# Heavy- and light-chain mutations at the antibody interface of a Thioalkalivibrio helix-turn-helix regulator

## The covered surface and the starting design

The antibody covered a surface built from two helices and the loops around them on a helix-turn-helix transcriptional regulator from Thioalkalivibrio. Regulators of this class typically bind DNA. The surface was strongly polar, with basic and acidic side chains close together and small patches of alanine, proline and aliphatic side chain between them. All structures and rankings here were computed; none was measured in an assay.

Target sequence: MPDNVQDPVYLSERDIARRYGVHPKTPWYWLKSSDFPEPVRLGPRCTRWRLEDLQAWEARRAGGTE

Starting antibody, heavy and light variable domains: VH: EVQLQQSGAELVRAGSSVKMSCKASGYTFTDKSINWVKQRPGQGLEWIGYIKPRNGYTKYNEKFKGKTTLTVDKSSSTAYMQLRSLTSEDSAVYFCARLGNYSYYGDSGYWGQGTTLTVSS VL: DISMTQGTSSLSARLGDRVTISCRASQDIKKFLNWYQQKPDGTVSLLIYYTSRLHSGVPSRFSGSGSGTDYSLTISTLEQEDIATYFCQQTFKYPPTFGGGTKLEIK

Modelled complex:
């Protein structure tokens, strides 16, 4: 059952690469090796990350304690 | 509908190990982390850790490192928690849950019914 | 670890009362705060996430508010089915930690 949320912004791996200055494969590596947010599957070939999840991950890193 | 069905109550001797299960249904198992939470009377709730079913990645509360092992079986959509070297402090109800530590759109809303563990001397 | 304090462990109120349950974090948690309800039979469910957003199917009499370190859950008009223990949880840093719970009873 999908969550009842406001219209979320979804980012592709290319959007993430641009956002963090990394290779488009890096988000997939981060999924395997860290607490990087899980993506959402929007369709058979359409897997995206919720911007709000990425912002939460960023906020935790910016806090300097983890 | 999303369901997390946990294994039945356990009565075990101190010093032994136990492995309990959490069977997921109603969604794609590999899409969401499975978290485990301990509840003792008067002690509230403690997060134990999570496992990502897609690749087996785990994160543990430091307090439970060495005590617990989290695993999954993707073919049966089942997550497992093993507790070792049991003591009376391990007597509790244990929940599996989908907890959204990053998804504050409400992905956190599906808890199993709990497994009661009683450790006897 | 971020400690979460619910200052009231037990609360009695009458049907129809407005009830407010408080939760305080040991540091700023940037509104990453959830509320859970545990019914007497042990069943746990999510009520509110990200401070103020109602989970699907939760009655509108429930609301949440707060920022920084201070958060609250409000039941505008207490009903019999609201007999439960209420837990806050921060999701800002690992380990995610829970408050000690507030047991709500109807007198």
């Amino acid at each position: 059952m999908p969550d009842n949320v406001q219209d979320p912004v979804y980012l592709s791996e290319r959007d993430i690469a641009r956002r963090y200055g990394v290779h488009p494969k890096t988000p997939w590596y981060w999924l395997k090796s860290s607490d990087f947010p899980e993506p959402v599957r929007l369709g058979p070939r359409c897997t995206r990350w919720r911007l709000e999840d990425l912002q939460a991950w960023e906020a935790r890193r910016a806090g300097g304690t983890e | 509908e999303v369901q997390l069905q946990q294994s039945g109550a356990e009565l075990v001797r101190a010093g032994s190990s136990v492995k309990m299960s959490c069977k997921a249904s109603g969604y794609t198992f590999t899409d969401k982390s499975i978290n485990w939470v301990k509840q003792r009377p008067g002690q509230g709730l403690e997060w134990i850790g999570y496992i990502k079913p897609r690749n087996g990645y785990t994160k543990y509360n430091e307090k439970f490192k060495g005590k617990t092992t989290l695993t999954v079986d993707k073919s049966s959509s089942t997550a497992y928690m093993q507790l070792r070297s049991l003591t009376s402090e391990d007597s509790a109800v244990y929940f599996c849950a989908r907890l959204g530590n990053y998804s504050y759109y409400g992905d956190s809303g599906y808890w199993g019914q709990g497994t009661t563990l009683t450790v006897s001397s | 670890d971020i400690s979460m304090t619910q200052g009231t462990s037990s609360l009695s109120a009458r049907l129809g009362d407005r009830v407010t349950i408080s939760c305080r974090a040991s540091q700023d948690i940037k509104k990453f705060l959830n509320w859970y309800q545990q019914k007497p039979d042990g069943t746990v469910s999510l009520l509110i996430y990200y401070t103020s957003r109602l989970h699907s199917g939760v009655p509108s009499r429930f609301s949440g508010s707060g920022s920084g370190t201070d958060y609250s859950l409000t039941i505008s008009t207490l009903e019999q089915e609201d007999i439960a223990t209420y837990f806050c949880q921060q999701t800002f840093k690992y380990p995610p930690t829970f408050g000690g719970g507030t047991k709500l009873e109807i007198k």

Residues are numbered sequentially along each chain, not by an antibody numbering scheme.

In the starting model, the heavy chain held one side of the site through its second loop. Heavy Lys52 hydrogen-bonded to the backbone of target Ser34 and Phe36 and formed a salt bridge with target Glu38, which heavy Arg54 also engaged. Heavy Asn55 hydrogen-bonded to the backbone of target Leu31 and Lys32, and heavy Tyr57 lay against target Ser33 and Ser34.

The third heavy loop reached the other helix and its approach. Heavy Tyr102 contacted target Arg60, heavy Tyr104 lay on target Glu52, heavy Tyr105 covered target Pro8 and Arg50, and heavy Asp107 paired with target Arg50. From the light chain, Phe32 sat on target Ala56, Arg53 paired with target Glu52, and Phe92 and Tyr94 packed against target Arg60. This design was the first reference.

## Heavy Asp107 to Gly

The mutant with heavy Asp107 to Gly ranked level with the reference, which was kept. Asp107, in the third heavy loop, had formed a salt bridge with target Arg50; Gly107 made no lasting contact. Heavy Asn55 also lost its hydrogen bond to the backbone of target Lys32. Against these losses, heavy Tyr105 reached target Ala56, light Phe32 reached target Arg60, and the backbone of light Thr91 hydrogen-bonded to Arg60. These new contacts may have offset the lost charge pairing.

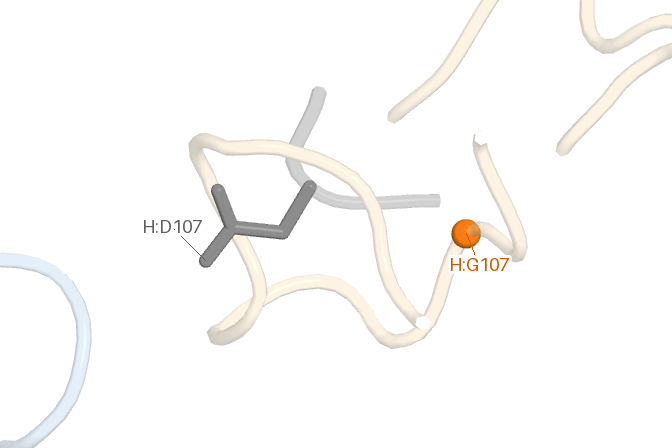
Close-up of heavy Asp107 to Gly, with the old side chain in gray and the new residue in orange, the old binder laid onto the new pose, and no target residue (blue) close enough to be drawn. In every panel, a dashed line is a polar contact in that particular model; only those that persist from model to model count as bonds in the text.

## Light Tyr94 to Trp

Replacing light Tyr94 with Trp brought no predicted change in rank, and the reference stood. Tyr94, in the third light loop, had packed on target Asp35 and Arg60. Trp94 stayed on Asp35, added a hydrogen bond to it, and turned from Arg60 toward target Glu66, while the light Thr91 backbone gained a hydrogen bond to Arg60. One large aromatic side chain replaced another, which may be why the exchange was neutral.

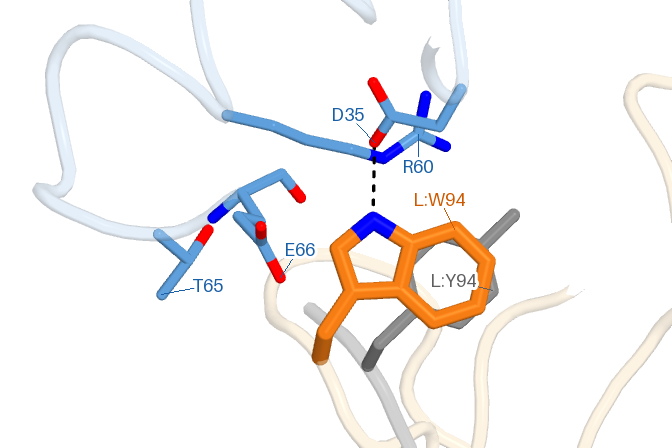
Close-up of light Tyr94 to Trp, with target Asp35, Arg60, Thr65 and Glu66 drawn.

## Heavy Tyr110 to Arg

Heavy Tyr110 to Arg was neutral in the calculation, so the reference did not change. Tyr110 sat late in the third heavy loop and had no lasting contact with the target. The model gave no reliable placement for the mutant, so no new contact can be assigned to Arg110. A position that was idle beforehand plausibly had little to lose, even to a charged side chain.

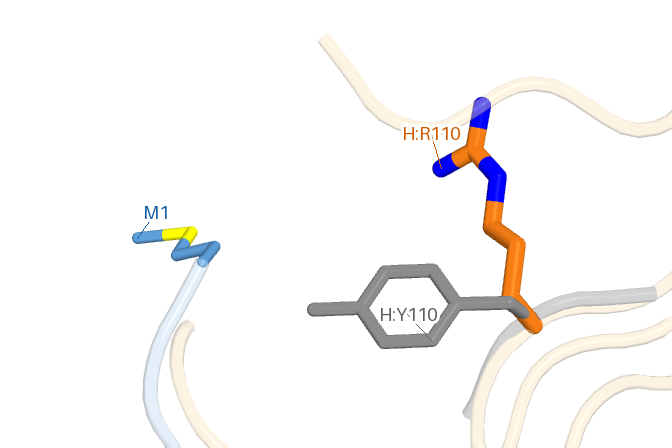
Close-up of heavy Tyr110 to Arg, the mutant laid onto the earlier design's pose, with target Met1 drawn.

## Light Phe32 to Asn

The mutation of light Phe32 to Asn was disfavored by the calculation, and the reference was retained. Phe32, in the first light loop, had rested its aromatic ring on target Ala56, a small nonpolar residue on the helix. No trustworthy pose emerged for the Asn32 mutant. Asparagine is smaller and polar, so the likely cost was the loss of nonpolar cover over the alanine.

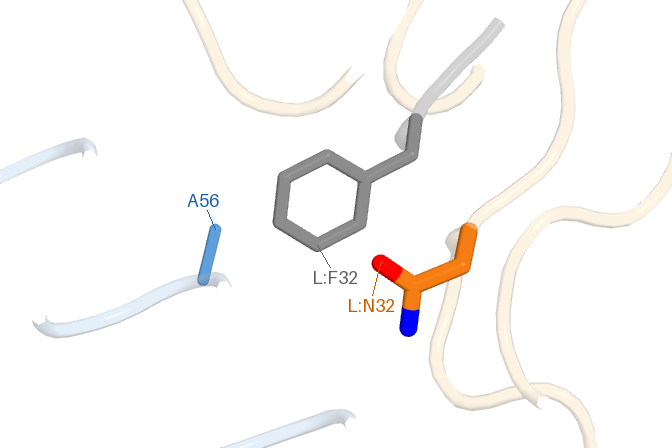
Close-up of light Phe32 to Asn, with target Ala56 drawn.

## Heavy Tyr50 to Asn

Heavy Tyr50 to Asn ranked lower than the reference, which was carried forward unaltered. Tyr50, at the edge of the second heavy loop, had made only glancing contact with target Ser34 and Asp35. The mutant's placement was too uncertain to read. Asparagine has less bulk and no aromatic ring, which may matter here, but such slight contacts do not by themselves account for the predicted loss.

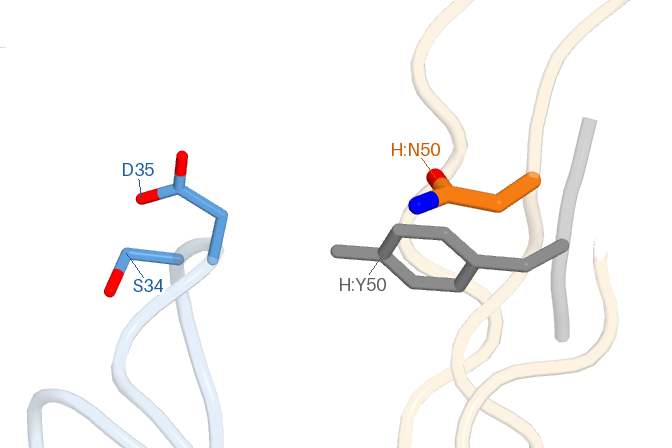
Close-up of heavy Tyr50 to Asn, with target Ser34 and Asp35 drawn.

## Light Tyr94 to Asp

With light Tyr94 changed to Asp, the mutant ranked about even with the reference, and no replacement was made. Tyr94 had packed on target Asp35 and Arg60; Asp94 instead formed a salt bridge with Arg60 and no longer packed on Asp35. Nearby, heavy Tyr104 settled on target Gln55 and Ala56, and light Phe32 reached Arg60. The opposite charge suited Arg60, but the gain was probably balanced by the loss of the tyrosine's broader packing.

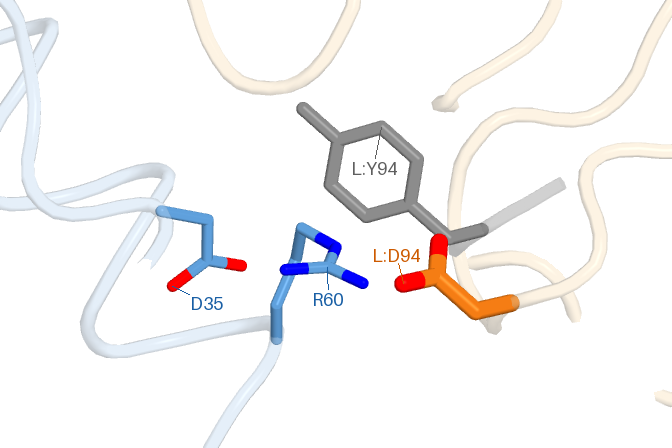
Close-up of light Tyr94 to Asp, with target Asp35 and Arg60 drawn.

## Light Ser56 to Asp

Light Ser56 to Asp left the predicted ranking essentially where it was, and the reference remained in place. Neither Ser56, in the second light loop, nor Asp56 made a lasting contact with the target. An added negative charge without a partner in reach would be expected to do little, as was computed here.

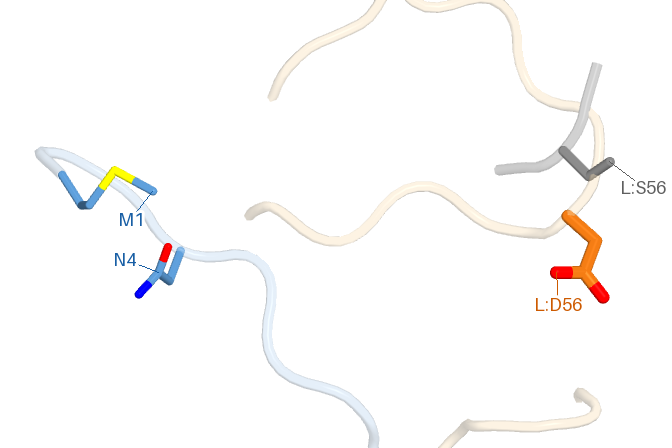
Close-up of light Ser56 to Asp, with target Met1 and Asn4 drawn.

## Heavy Tyr102 to Met

No meaningful difference in rank followed from heavy Tyr102 to Met, and the reference was kept. Tyr102, in the third heavy loop, had both hydrogen-bonded to and packed on target Arg60. Met102 kept the packing but not the hydrogen bond, and heavy Asn55 lost its bond to the backbone of target Lys32. Methionine's long, flexible side chain could still cover the arginine, which may have been enough to hold the ranking steady.

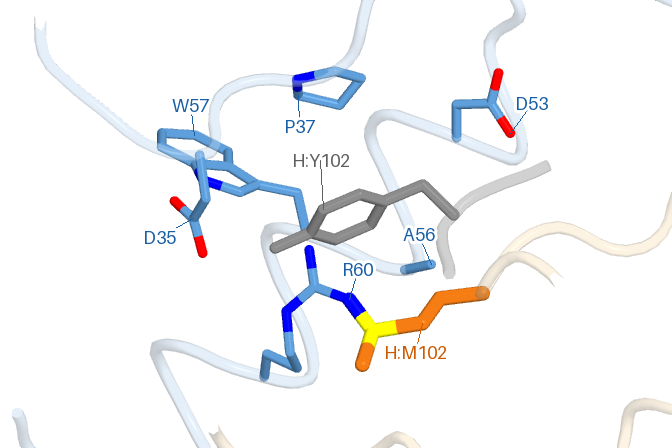
Close-up of heavy Tyr102 to Met, with target Asp35, Pro37, Asp53, Ala56, Trp57 and Arg60 drawn.

## Heavy Tyr102 to Trp

Heavy Tyr102 to Trp also ranked on a par with the reference, which continued unchanged. The starting contacts were the same: a hydrogen bond to target Arg60 and packing against it. This time the model was unsure of the mutant's pose, so the contacts of Trp102 cannot be described. Like methionine, tryptophan is a large side chain able to cover an arginine, which is consistent with tolerance at this position.

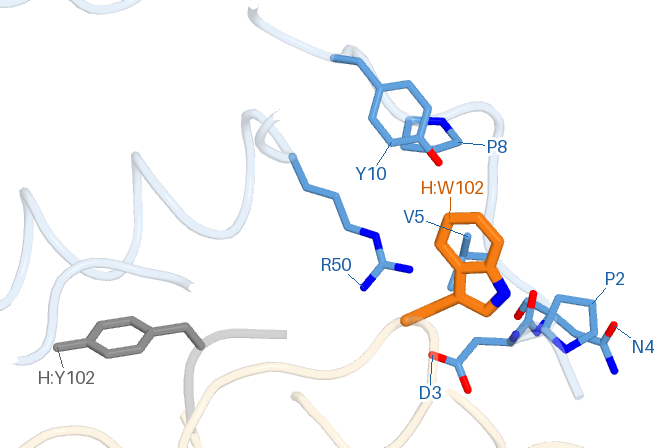
Close-up of heavy Tyr102 to Trp, the mutant laid onto the earlier design's pose, with target Pro2, Asp3, Asn4, Val5, Pro8, Tyr10 and Arg50 drawn.

## Heavy Asp107 to Tyr

A predicted loss followed heavy Asp107 to Tyr, and the reference held its place. The mutation removed the salt bridge with target Arg50, as glycine had at the same position, but put a bulky ring there. The mutant's pose could not be trusted. Because glycine was neutral, losing the charge alone does not explain the drop; the size of tyrosine is the more likely problem.

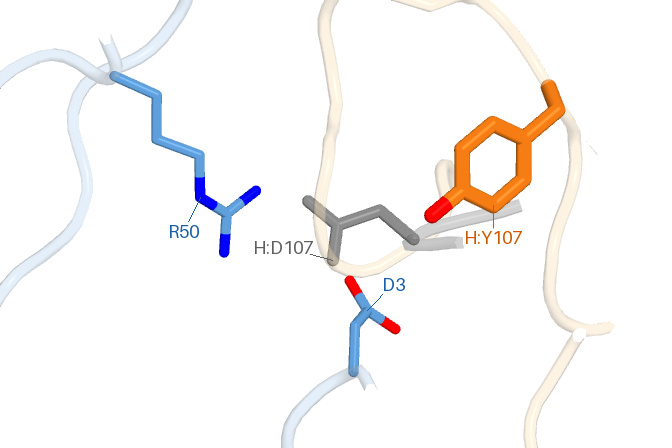
Close-up of heavy Asp107 to Tyr, the mutant laid onto the earlier design's pose, with target Asp3 and Arg50 drawn.

## Light Phe92 to Leu

Light Phe92 to Leu was computed to be neutral, leaving the reference as it was. Phe92, in the third light loop, had packed on target Arg60. The Leu92 mutant had no dependable pose, so whether that contact survived is unknown. Leucine is smaller but still nonpolar, and this may have been sufficient.

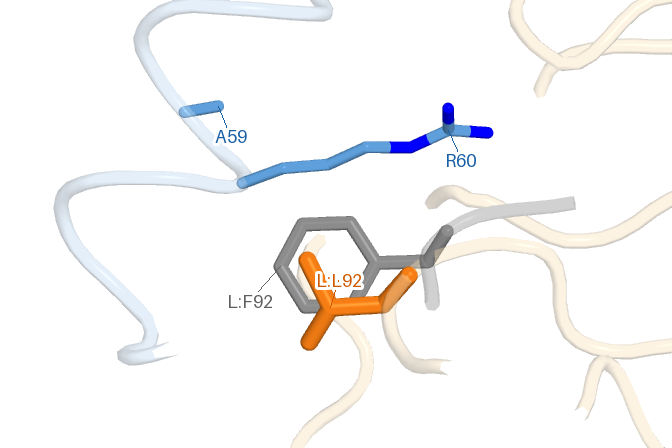
Close-up of light Phe92 to Leu, with target Ala59 and Arg60 drawn.

## Heavy Ser103 to Arg

Heavy Ser103 to Arg ranked below the reference and was not carried forward. Ser103, in the third heavy loop, had only brushed target Arg50 and Asp53. The calculation did not converge on a clear position for the mutant. A long, positively charged side chain beside Arg50 could have brought crowding and repulsion, although Asp53 offered an opposite charge, so this explanation is tentative.

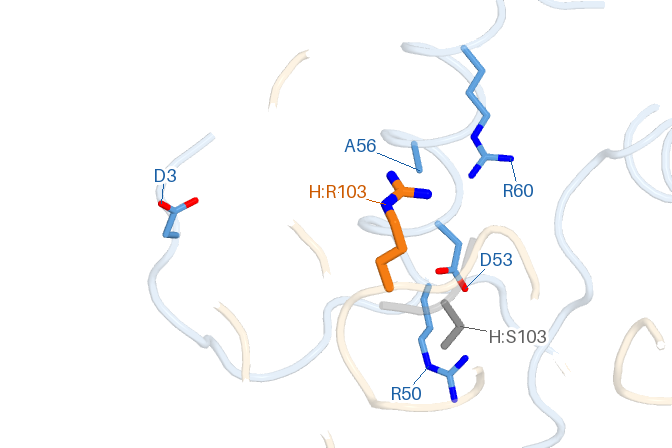
Close-up of heavy Ser103 to Arg, with target Asp3, Arg50, Asp53, Ala56 and Arg60 drawn.

## Heavy Lys52 to Arg

Heavy Lys52 to Arg was strongly favored by the calculation, a large predicted gain, and the mutant became the new reference. Lys52, in the second heavy loop, had hydrogen-bonded to the backbone of target Ser34 and Phe36 and paired with target Glu38. Arg52 kept all of these, added a hydrogen bond to the backbone of target Leu31, and packed on Leu31, Asp35 and Glu38.

Heavy Arg54 also came to rest on target Pro39, and the light Thr91 backbone hydrogen-bonded to target Arg60, while heavy Asn55 lost its bond to the backbone of target Lys32. Arginine retains lysine's positive charge but has a larger group with more hydrogen-bonding capacity, which probably suited this mix of backbone and acid.

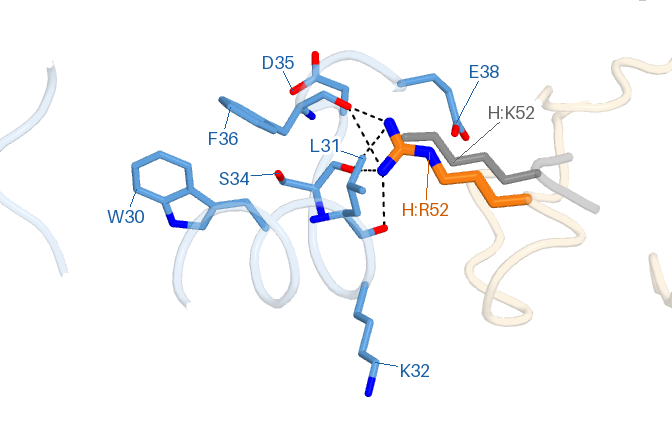
Close-up of heavy Lys52 to Arg, with target Trp30, Leu31, Lys32, Ser34, Asp35, Phe36 and Glu38 drawn.

## Heavy Tyr104 to Met

On the Arg52 background, heavy Tyr104 to Met gave a clear further predicted gain, and this mutant took over as the reference. Tyr104 had packed on target Glu52 in the starting model, but in the Arg52 reference it only grazed target Arg50. Met104 packed on Glu52 and Ala56, and its backbone hydrogen-bonded to target Asp53.

Heavy Tyr102 regained packing on target Arg60 and heavy Tyr105 packed on Glu52, though heavy Lys32 now lay near the like-charged Arg50. A flexible, nonpolar side chain may have fitted the surface around Ala56 better than the tyrosine ring.

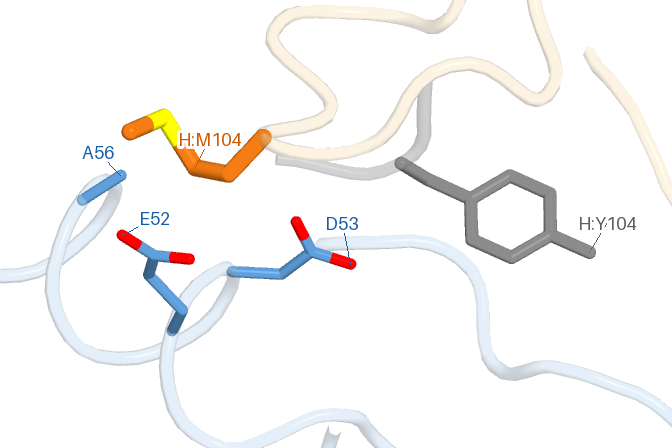
Close-up of heavy Tyr104 to Met, the old binder laid onto the new pose, with target Glu52, Asp53 and Ala56 drawn.

## Light Ser52 to Tyr

Light Ser52 to Tyr matched the reference in rank without displacing it. Ser52, in the second light loop, had touched target Asp3 only lightly, and Tyr52 did no more. Light Lys93 lost its packing on target Gly64. The added aromatic bulk apparently found no useful surface at this edge of the site.

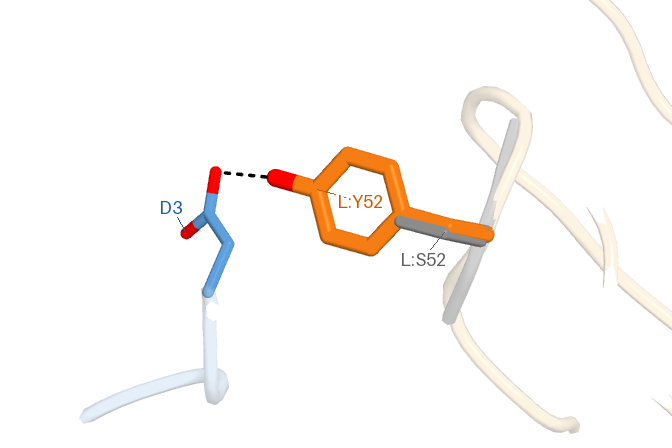
Close-up of light Ser52 to Tyr, with target Asp3 drawn.

## The final design

The best-ranked design carried heavy Lys52 to Arg and heavy Tyr104 to Met, with the light chain unchanged. It ranked far higher than the starting antibody, and its interface was modelled with confidence.

Final antibody, heavy and light variable domains: VH: EVQLQQSGAELVRAGSSVKMSCKASGYTFTDKSINWVKQRPGQGLEWIGYIRPRNGYTKYNEKFKGKTTLTVDKSSSTAYMQLRSLTSEDSAVYFCARLGNYSMYGDSGYWGQGTTLTVSS VL: DISMTQGTSSLSARLGDRVTISCRASQDIKKFLNWYQQKPDGTVSLLIYYTSRLHSGVPSRFSGSGSGTDYSLTISTLEQEDIATYFCQQTFKYPPTFGGGTKLEIK

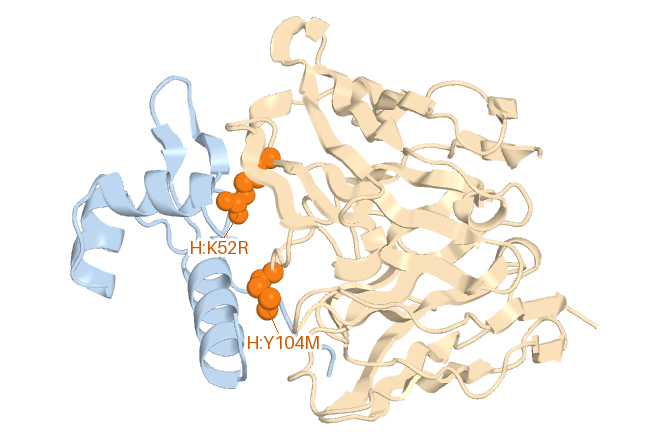
The whole final complex, with the target in pale blue, the binder in pale orange, and the side chains that differ from the start as orange spheres.

## What this target wants from a binder

The predictions most favored arginine at heavy 52, where a positive charge faced target Glu38 and the side chain could also hydrogen-bond to the exposed backbone of Leu31, Ser34 and Phe36. Lysine met part of that need. At heavy 104, they favored methionine over tyrosine beside target Glu52 and Ala56, though this was tested only with Arg52 present.

Light 32 appeared to need a nonpolar, probably aromatic side chain over Ala56; polar asparagine was disfavored. Tyrosine was preferred to asparagine at heavy 50, for reasons the contacts left unclear. Heavy 103 was better served by small serine than by arginine near target Arg50. At heavy 107, aspartate could pair with Arg50 and glycine was tolerated, but bulky tyrosine was not.

Around target Arg60, the requirements were looser. Heavy 102 accepted tyrosine, methionine or tryptophan; light 94 accepted tyrosine, tryptophan or aspartate; and light 92 accepted phenylalanine or leucine. Heavy 110 and light 52 and 56 had little or no contact, and the mutations there changed little.

Heavy Arg54, Asn55, Tyr57 and Tyr105 and light Arg53 also contacted the target in the final model, but they were never varied, so their importance remains an inference from structure. Overall, the predictions favor matching the acidic patch and exposed backbone with arginine, covering the small alanine surface with nonpolar side chains, and avoiding added bulk or positive charge close to Arg50.